Biochemist: Which surface does this minibinder cover on IMP cyclohydrolase from Methanococcus aeolicus?

Target: MYIGRFLVVGKTQQGKPFVSYRVSSRSFPNRKAVINNTNDTVAILPNDLNDMFANPYIAYNCIKIVGNTVIATNGTHTDIIADKIKLELPIRDALALSLIAMDYEKDDYNTPRIAVVLNENTAYMGYVADNDIRIKEVPLKDGLAYYLSTYECCRISTEHQNIVVDGENPEEICKFVMDYEKFEKPVCCATATIDGDIELGTL

Starting binder: MSKRHMKMVARKLLFYLNVLLDLNGIDDESIKEKVRQLIKELADGNYTSEEFKEEVAEIVAEFDRMVEKALSQ

Co-folded model of the target and the binder:
Amino acid sequence: MYIGRFLVVGKTQQGKPFVSYRVSSRSFPNRKAVINNTNDTVAILPNDLNDMFANPYIAYNCIKIVGNTVIATNGTHTDIIADKIKLELPIRDALALSLIAMDYEKDDYNTPRIAVVLNENTAYMGYVADNDIRIKEVPLKDGLAYYLSTYECCRISTEHQNIVVDGENPEEICKFVMDYEKFEKPVCCATATIDGDIELGTL
Amino acid sequence: MSKRHMKMVARKLLFYLNVLLDLNGIDDESIKEKVRQLIKELADGNYTSEEFKEEVAEIVAEFDRMVEKALSQ
Repeated sequence: MYIGRFLVVGKTQQGKPFVSYRVSSRSFPNRKAVINNTNDTVAILPNDLNDMFANPYIAYNCIKIVGNTVIATNGTHTDIIADKIKLELPIRDALALSLIAMDYEKDDYNTPRIAVVLNENTAYMGYVADNDIRIKEVPLKDGLAYYLSTYECCRISTEHQNIVVDGENPEEICKFVMDYEKFEKPVCCATATIDGDIELGTL
Repeated sequence: MSKRHMKMVARKLLFYLNVLLDLNGIDDESIKEKVRQLIKELADGNYTSEEFKEEVAEIVAEFDRMVEKALSQ
């Protein structure tokens, strides 16, 4: 199944909140996830700049940390949501205002914008598509996570879109998410875990 | 390439350079200012697609020289 780019949010078996973002792509597979020098941001970058001429939506920050809060998305709305979290807006409102203002990607596929905002106790999922916009808090239960994608699974359903989690740290979770065989064409992955401190990892 | 598309590419070029300058430890804002000026000139309708691609190529070449200079120090 090709579900596109997707987010996973939940808790590890040991109860660590986490969010993971995977790039899946047929058209632009030559990309990488890069952690910045201050360890608070992950960027998705093309290895070939010419790909950015063809589609400028392929390069963006996918994860930002603001205080004790992690923002993870499939586009530049990471930065917009992060700015609103810095202004201390409630998570629900930061997501809603950002997704309404940015709208879906105006590419050939009307690609939805998907988002997760996570802190130690709270997880929200949100998306905007050409026919729908949703923001919803989801529960954090040990060993369980929920996923949201740009294509086949662009919906929030804790009943129908859940995964039993494997892995405890960002590297292990990235490997689990990258190797999840149900979903095709993996490119790269970024994960944040919360265990007192927020830890980042990429693959 | 439309004016809107060129603007999006220029903004993403600025993003890309900002990330790479930081990763390479280069504290020189001059090349980012060239991209900001390019964005401004695009707003005024001053570029064909070919002229835009040439300008971007010159900026990228300058960036490559900055990285090479930083590595030689």

Structural biologist: A largely hydrophobic patch, running from the target's helical Leu49, Phe53 and Pro56 across strand residues Leu45 and Tyr60 to a loop at Asn37. The binder meets it with helices 1 and 3. All structures and binding effects here are computed predictions, not laboratory measurements.

Biochemist: What does A57Q do? Ala57, on helix 3, has no lasting target contact.

Structural biologist: Predicted binding is improved, and the swap is kept. Gln57 finds no steady partner either, and binder Leu13 leaves target Leu49, so the contacts don't explain the gain.

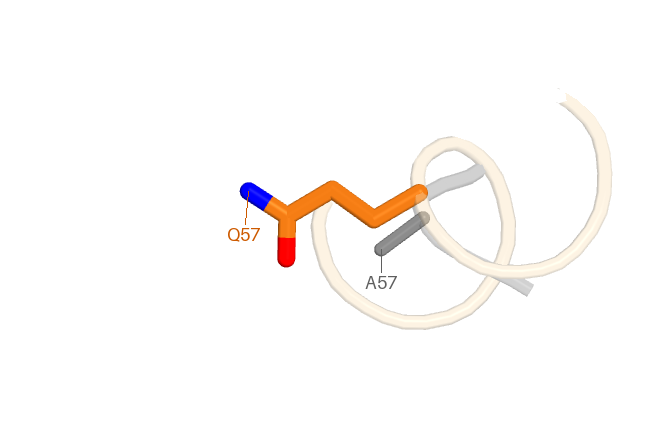
A57Q, with the old side chain gray, the new orange, and no target residue (otherwise blue) near enough to draw. These views use one predicted model apiece and draw its polar contacts as dashes; only those that persist from model to model count as bonds in the text.

Biochemist: And H5G+L23S+F52T+K53N? His5 hydrogen-bonds to target Phe53's backbone and touches Pro56, Leu23 meets target Val34 and Asn36, and Phe52 and Lys53 lean on target Phe53.

Structural biologist: This mutant falls far behind the best design so far in the prediction and is dropped. It cannot be placed reliably. Shrinking so many contact residues probably removes too much packing, though no single swap can be blamed.

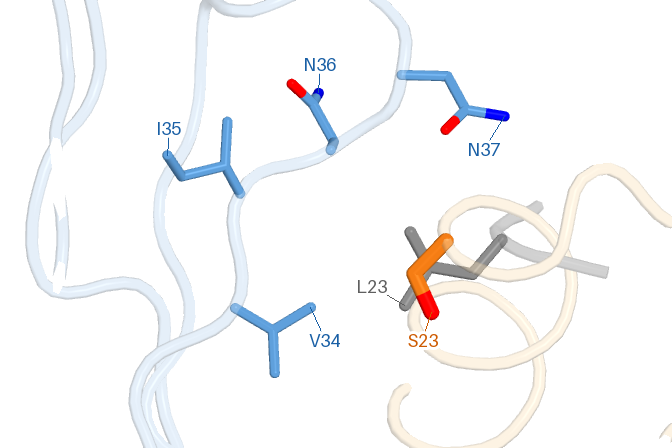
L23S beside target Val34, Ile35, Asn36 and Asn37.

Biochemist: What about K12W? Lys12, on helix 1, rests on target Pro56 and hydrogen-bonds to the backbones of Pro56 and Ala59.

Structural biologist: Predicted binding is greatly reduced, with no trustworthy pose, so lysine stays. Its slender, charged side chain likely reaches backbone carbonyls that a bulky indole cannot.

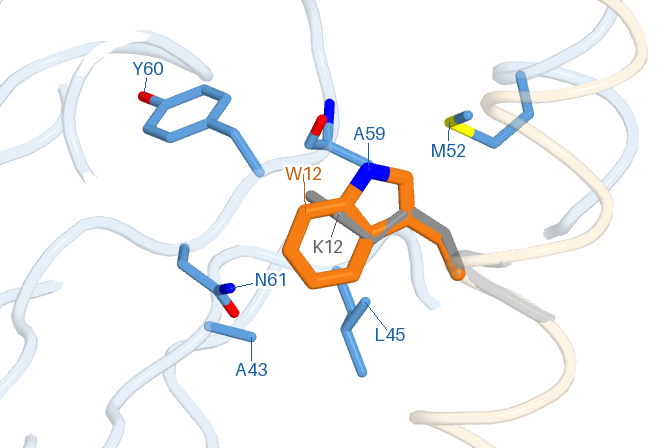
K12W, old binder overlaid on the new pose, near target Leu45, Met52, Ala59 and Tyr60.

Biochemist: V56I, where helix 3 touches target Phe53?

Structural biologist: Predicted binding is essentially unchanged, and valine stays. Ile56 holds that ring while binder Phe52 and Lys53 lose it, perhaps an even trade.

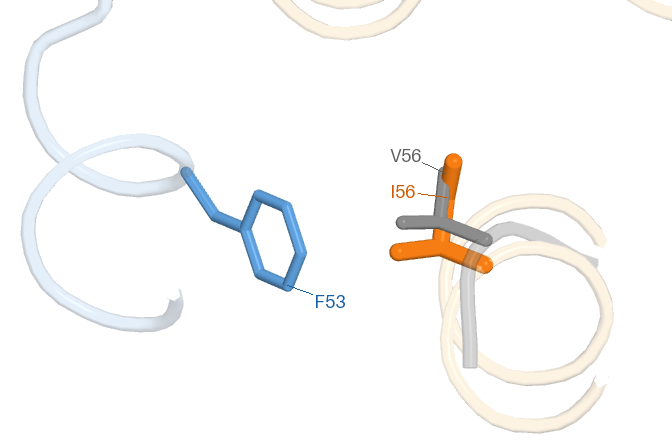
V56I beside target Phe53.

Biochemist: D22S? Asp22, late in helix 1, makes a backbone hydrogen bond to target Asn37.

Structural biologist: It underperforms in silico and is discarded. Ser22 keeps the bond, while binder Tyr16 loses target Met52. The local contacts offer no clear reason.

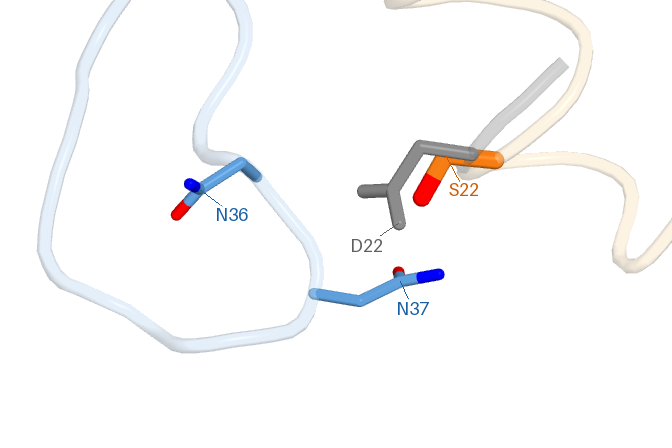
D22S near target Asn36 and Asn37.

Biochemist: N46E, in a binder loop without steady target contact?

Structural biologist: The prediction is about level, so asparagine stays. Glutamate also finds no partner, which probably makes its charge unimportant.

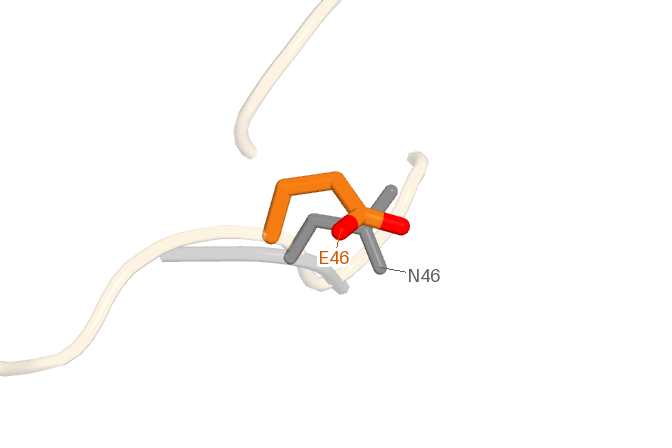
N46E, with no target residue close enough to show.

Biochemist: How does Y16H fare? Tyr16, midway along helix 1, lies against target Leu45, Pro46, Leu49 and Met52.

Structural biologist: Predicted affinity is lower, so tyrosine remains. His16 loses Met52, although binder Leu13 regains target Leu49 and Asp22 engages target Asn37 further. A smaller, more polar ring probably suits this greasy patch less well.

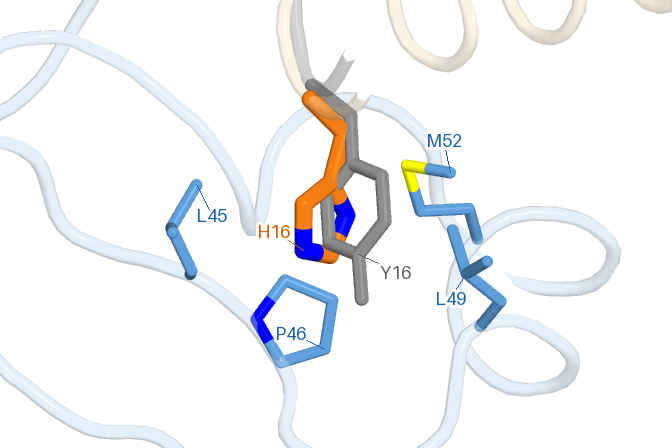
Y16H among target Leu45, Pro46, Leu49 and Met52.

Biochemist: And L20M? Leu20, a turn further along, only grazes target Leu45.

Structural biologist: It comes out ahead in the prediction and becomes the best design so far. Met20 settles against Leu45, plausibly through its longer, flexible reach, even though binder Tyr16 loses target Leu45 and Pro46, and binder Phe52 loses target Phe53.

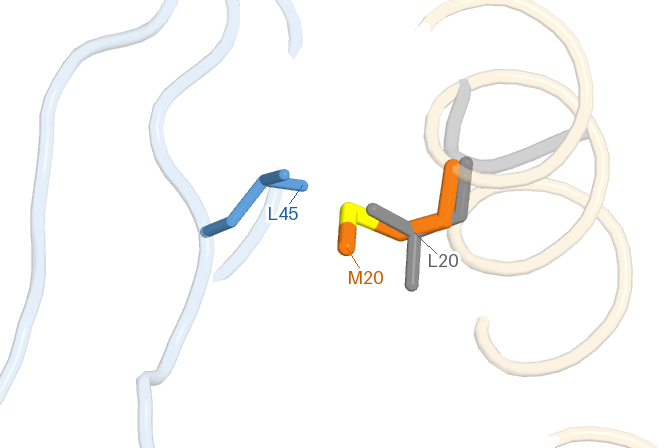
L20M beside target Leu45.

Biochemist: F15L+S49P+E58K+K69E? Phe15, on helix 1, covers target Ala59, Tyr60 and Asn61; the others, on helix 3, lack steady contacts.

Structural biologist: Predicted affinity hardly moves, and the set is not kept. Leu15 touches target Leu45 and Tyr60. Binder Met1, Lys12 and Tyr16 gain contacts while Val19 loses target Ala43, so the effects may cancel.

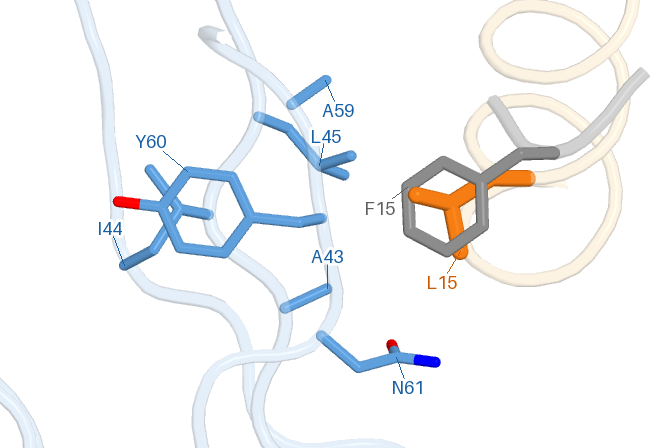
F15L near target Leu45, Ala59, Tyr60 and Asn61.

Biochemist: R4E+F15L+D22G+V60I? Arg4, on helix 1, has no regular partner, Phe15 and Asp22 sit as before, and Val60, on helix 3, touches target Leu49 and Phe53.

Structural biologist: This mutant outperforms in silico, and all four swaps carry forward. Glu4 stays free, Leu15 meets target Tyr60, Gly22 keeps the backbone bond, and Ile60 touches target Leu49. Binder Met1, Lys12 and Tyr16 gain target Phe53, Ala59 and Leu45 respectively, while Val19 and Leu23 shed contacts. No swap can be credited individually.

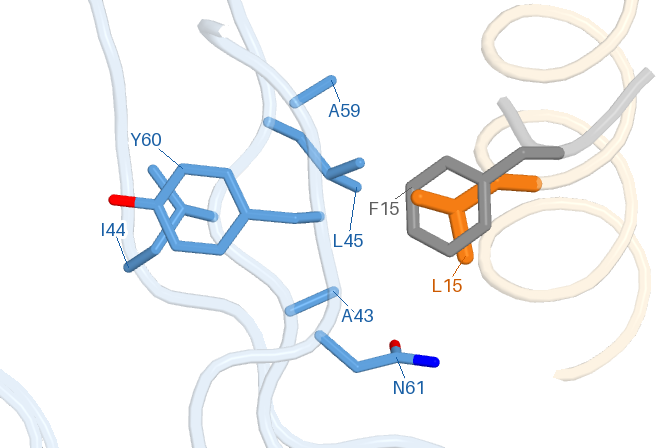
F15L with target Ala43, Leu45, Ala59 and Tyr60.

Biochemist: What of F52Q? Binder Phe52 is now back against target Phe53.

Structural biologist: Predicted affinity is far lower, with no dependable placement, so phenylalanine stays. Its ring may both pack against the target and brace the binder's helices, jobs that polar glutamine does poorly.

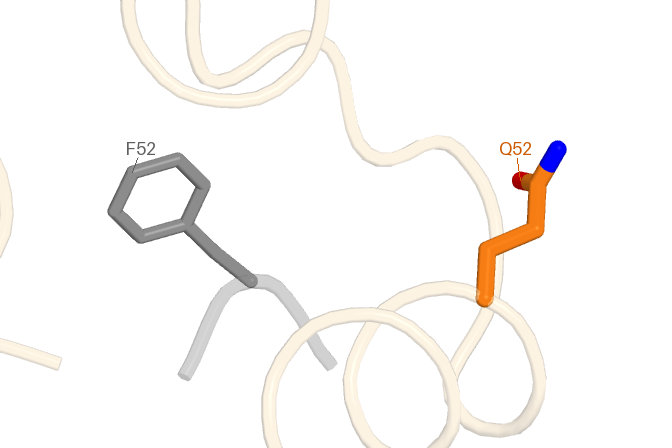
F52Q, old binder overlaid on the new pose, with no target residue near enough to draw.

Biochemist: I31V, on helix 2, away from the interface?

Structural biologist: It roughly ties in silico and is not adopted. Val31 also stays off the target. Binder Lys12 loses target Met52, and Gln57 loses a hydrogen bond it has acquired to target Asn50, apparently at little cost.

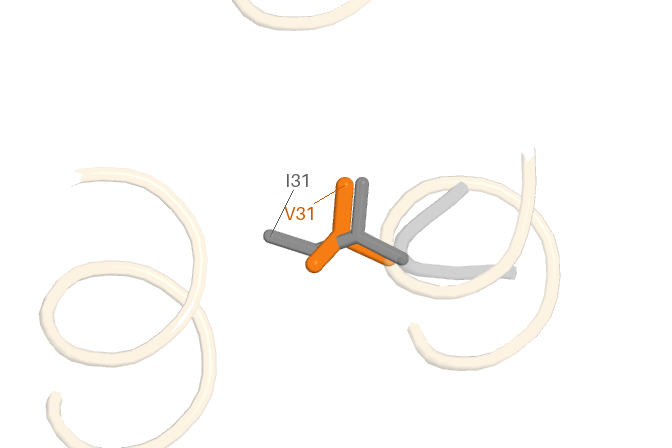
I31V, with no target residue within drawing range.

Biochemist: I31V+S49P+F52Q+K53H? Of these, only Phe52 and Lys53 contact the target, both at Phe53.

Structural biologist: Predicted binding is sharply reduced, no credible pose emerges, and the set is dropped. F52Q is the likely cause, since it does the same alone.

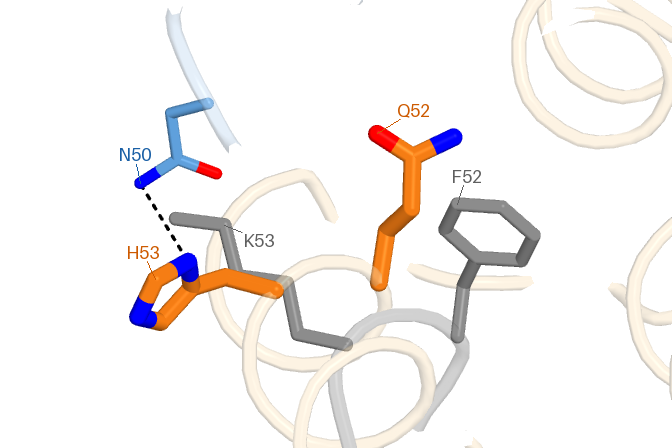
F52Q+K53H, old binder overlaid on the new pose, near target Asn50.

Biochemist: And K53V, changing just that lysine against target Phe53?

Structural biologist: Predicted binding is practically unchanged, so lysine remains. Val53 still touches the ring, though binder Met1 lets go of it. The positive charge seems dispensable.

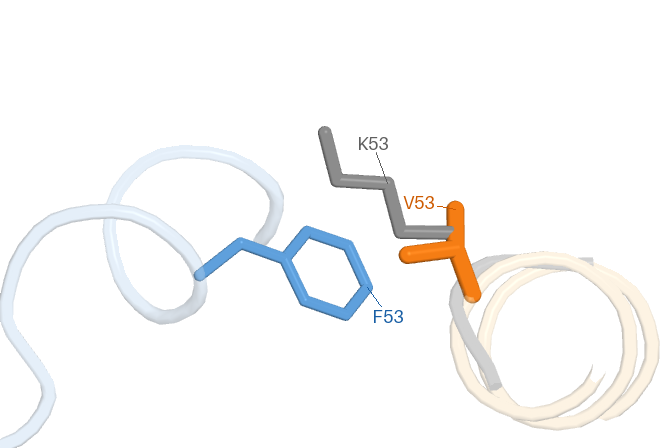
K53V beside target Phe53.

Biochemist: G22P+K53F+I60V+S72A? Gly22 bonds to target Asn37, Lys53 touches target Phe53, Ile60 meets target Leu49, and Ser72, on helix 3, is unengaged.

Structural biologist: It comes out slightly behind in the prediction and is set aside. Binder positions 53 and 60 keep their partners, Ala72 stays free, and Leu23 loses target Asn36. Pro22 touches Asn37 without the hydrogen bond, a possible cost that this mutant doesn't isolate.

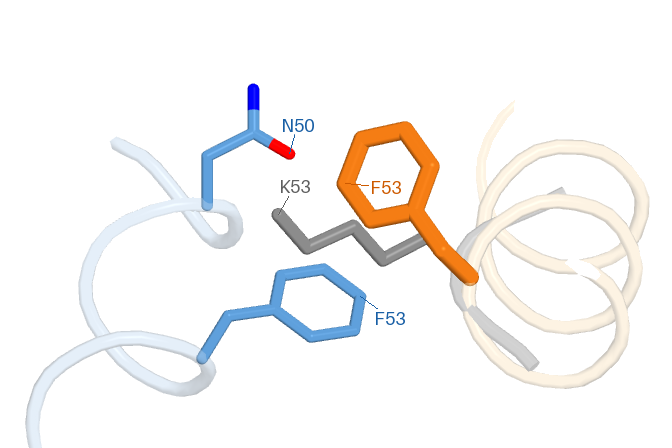
K53F near target Asn50 and Phe53.

Biochemist: Y16W? Tyr16 currently rests on target Leu45 and Leu49.

Structural biologist: Predicted affinity is similar, and tyrosine stays. Trp16 covers both leucines, suggesting that either large aromatic serves, although binder Gln57 loses its bond to target Asn50.

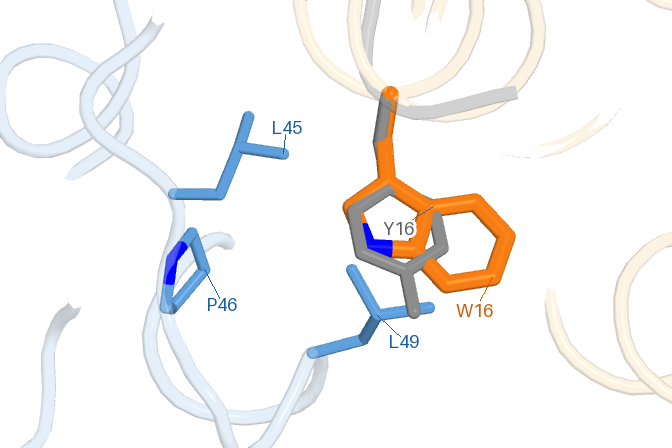
Y16W among target Leu45, Pro46 and Leu49.

Biochemist: G22Q, at the backbone bond to target Asn37?

Structural biologist: Predicted binding is reduced, so glycine remains. The bond survives, but binder Leu23 loses target Asn36 and Asn37, and Lys12 loses target Met52. The added side chain may disturb the fit against the loop.

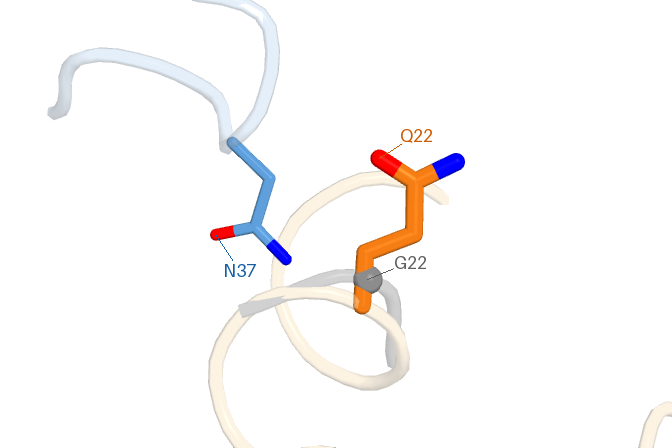
G22Q beside target Asn37.

Biochemist: K53F alone, replacing the lysine that leans on target Phe53?

Structural biologist: The prediction shows little difference, and the swap is not kept. The new ring meets the same partner, while binder Lys12 loses target Met52. Aromatic character apparently adds little here.

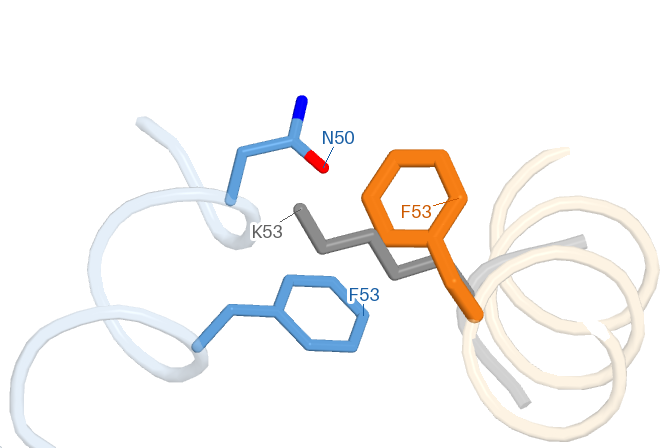
K53F alongside target Asn50 and Phe53.

Biochemist: And G22T, at the glycine bonded to target Asn37?

Structural biologist: It underperforms by a wide margin in silico and is rejected. Thr22 loses the bond and only brushes Asn37, while binder Gln57 gains target Phe53. Branching beside the backbone may distort this end of the helix.

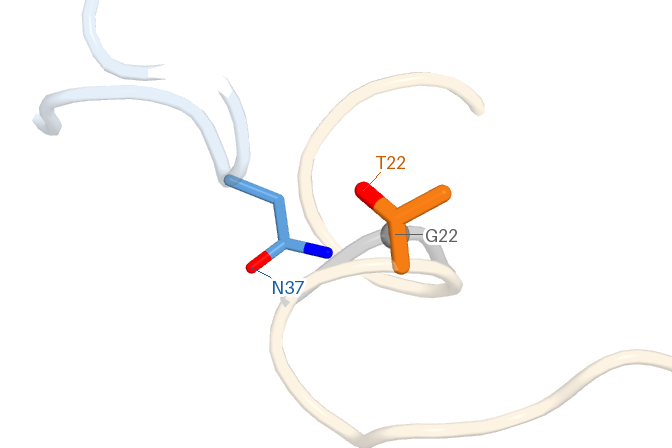
G22T beside target Asn37.

Biochemist: Which design is best overall?

Structural biologist: The one carrying R4E+F15L+L20M+D22G+A57Q+V60I. It comes out far ahead of the start in the prediction, with a confidently modelled interface.

Its sequence: MSKEHMKMVARKLLLYLNVMLGLNGIDDESIKEKVRQLIKELADGNYTSEEFKEEVQEIIAEFDRMVEKALSQ

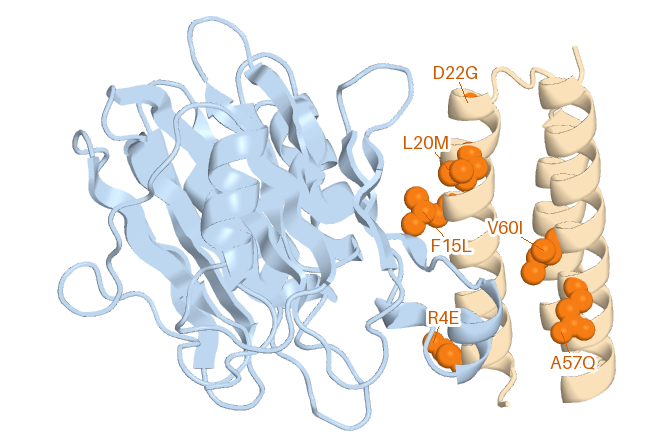
The whole final complex, target pale blue and binder pale orange, with side chains that differ from the start as orange spheres.

Biochemist: So what does this target want from a binder?

Structural biologist: On helix 1, the predictions favor Lys12 reaching the target backbone at Pro56 and Ala59, a large aromatic at 16 over target Leu45 and Leu49, and methionine at 20 against Leu45. At 22, beside target Asn37, they prefer glycine to glutamine or threonine, and aspartate to serine. Binder His5, Met8 and Val9 cover target Pro56, though none is tested alone.

On helix 3, they favor Phe52 beside target Phe53, and glutamine over alanine at 57. Binder position 53 accepts lysine, valine or phenylalanine, and 56 accepts valine or isoleucine. Leu15 and Ile60 fit, but their individual value is unknown. The predictions argue against histidine at 16 and, most strongly, against tryptophan at 12, threonine at 22, glutamine at 52, or shrinking several contact residues at once.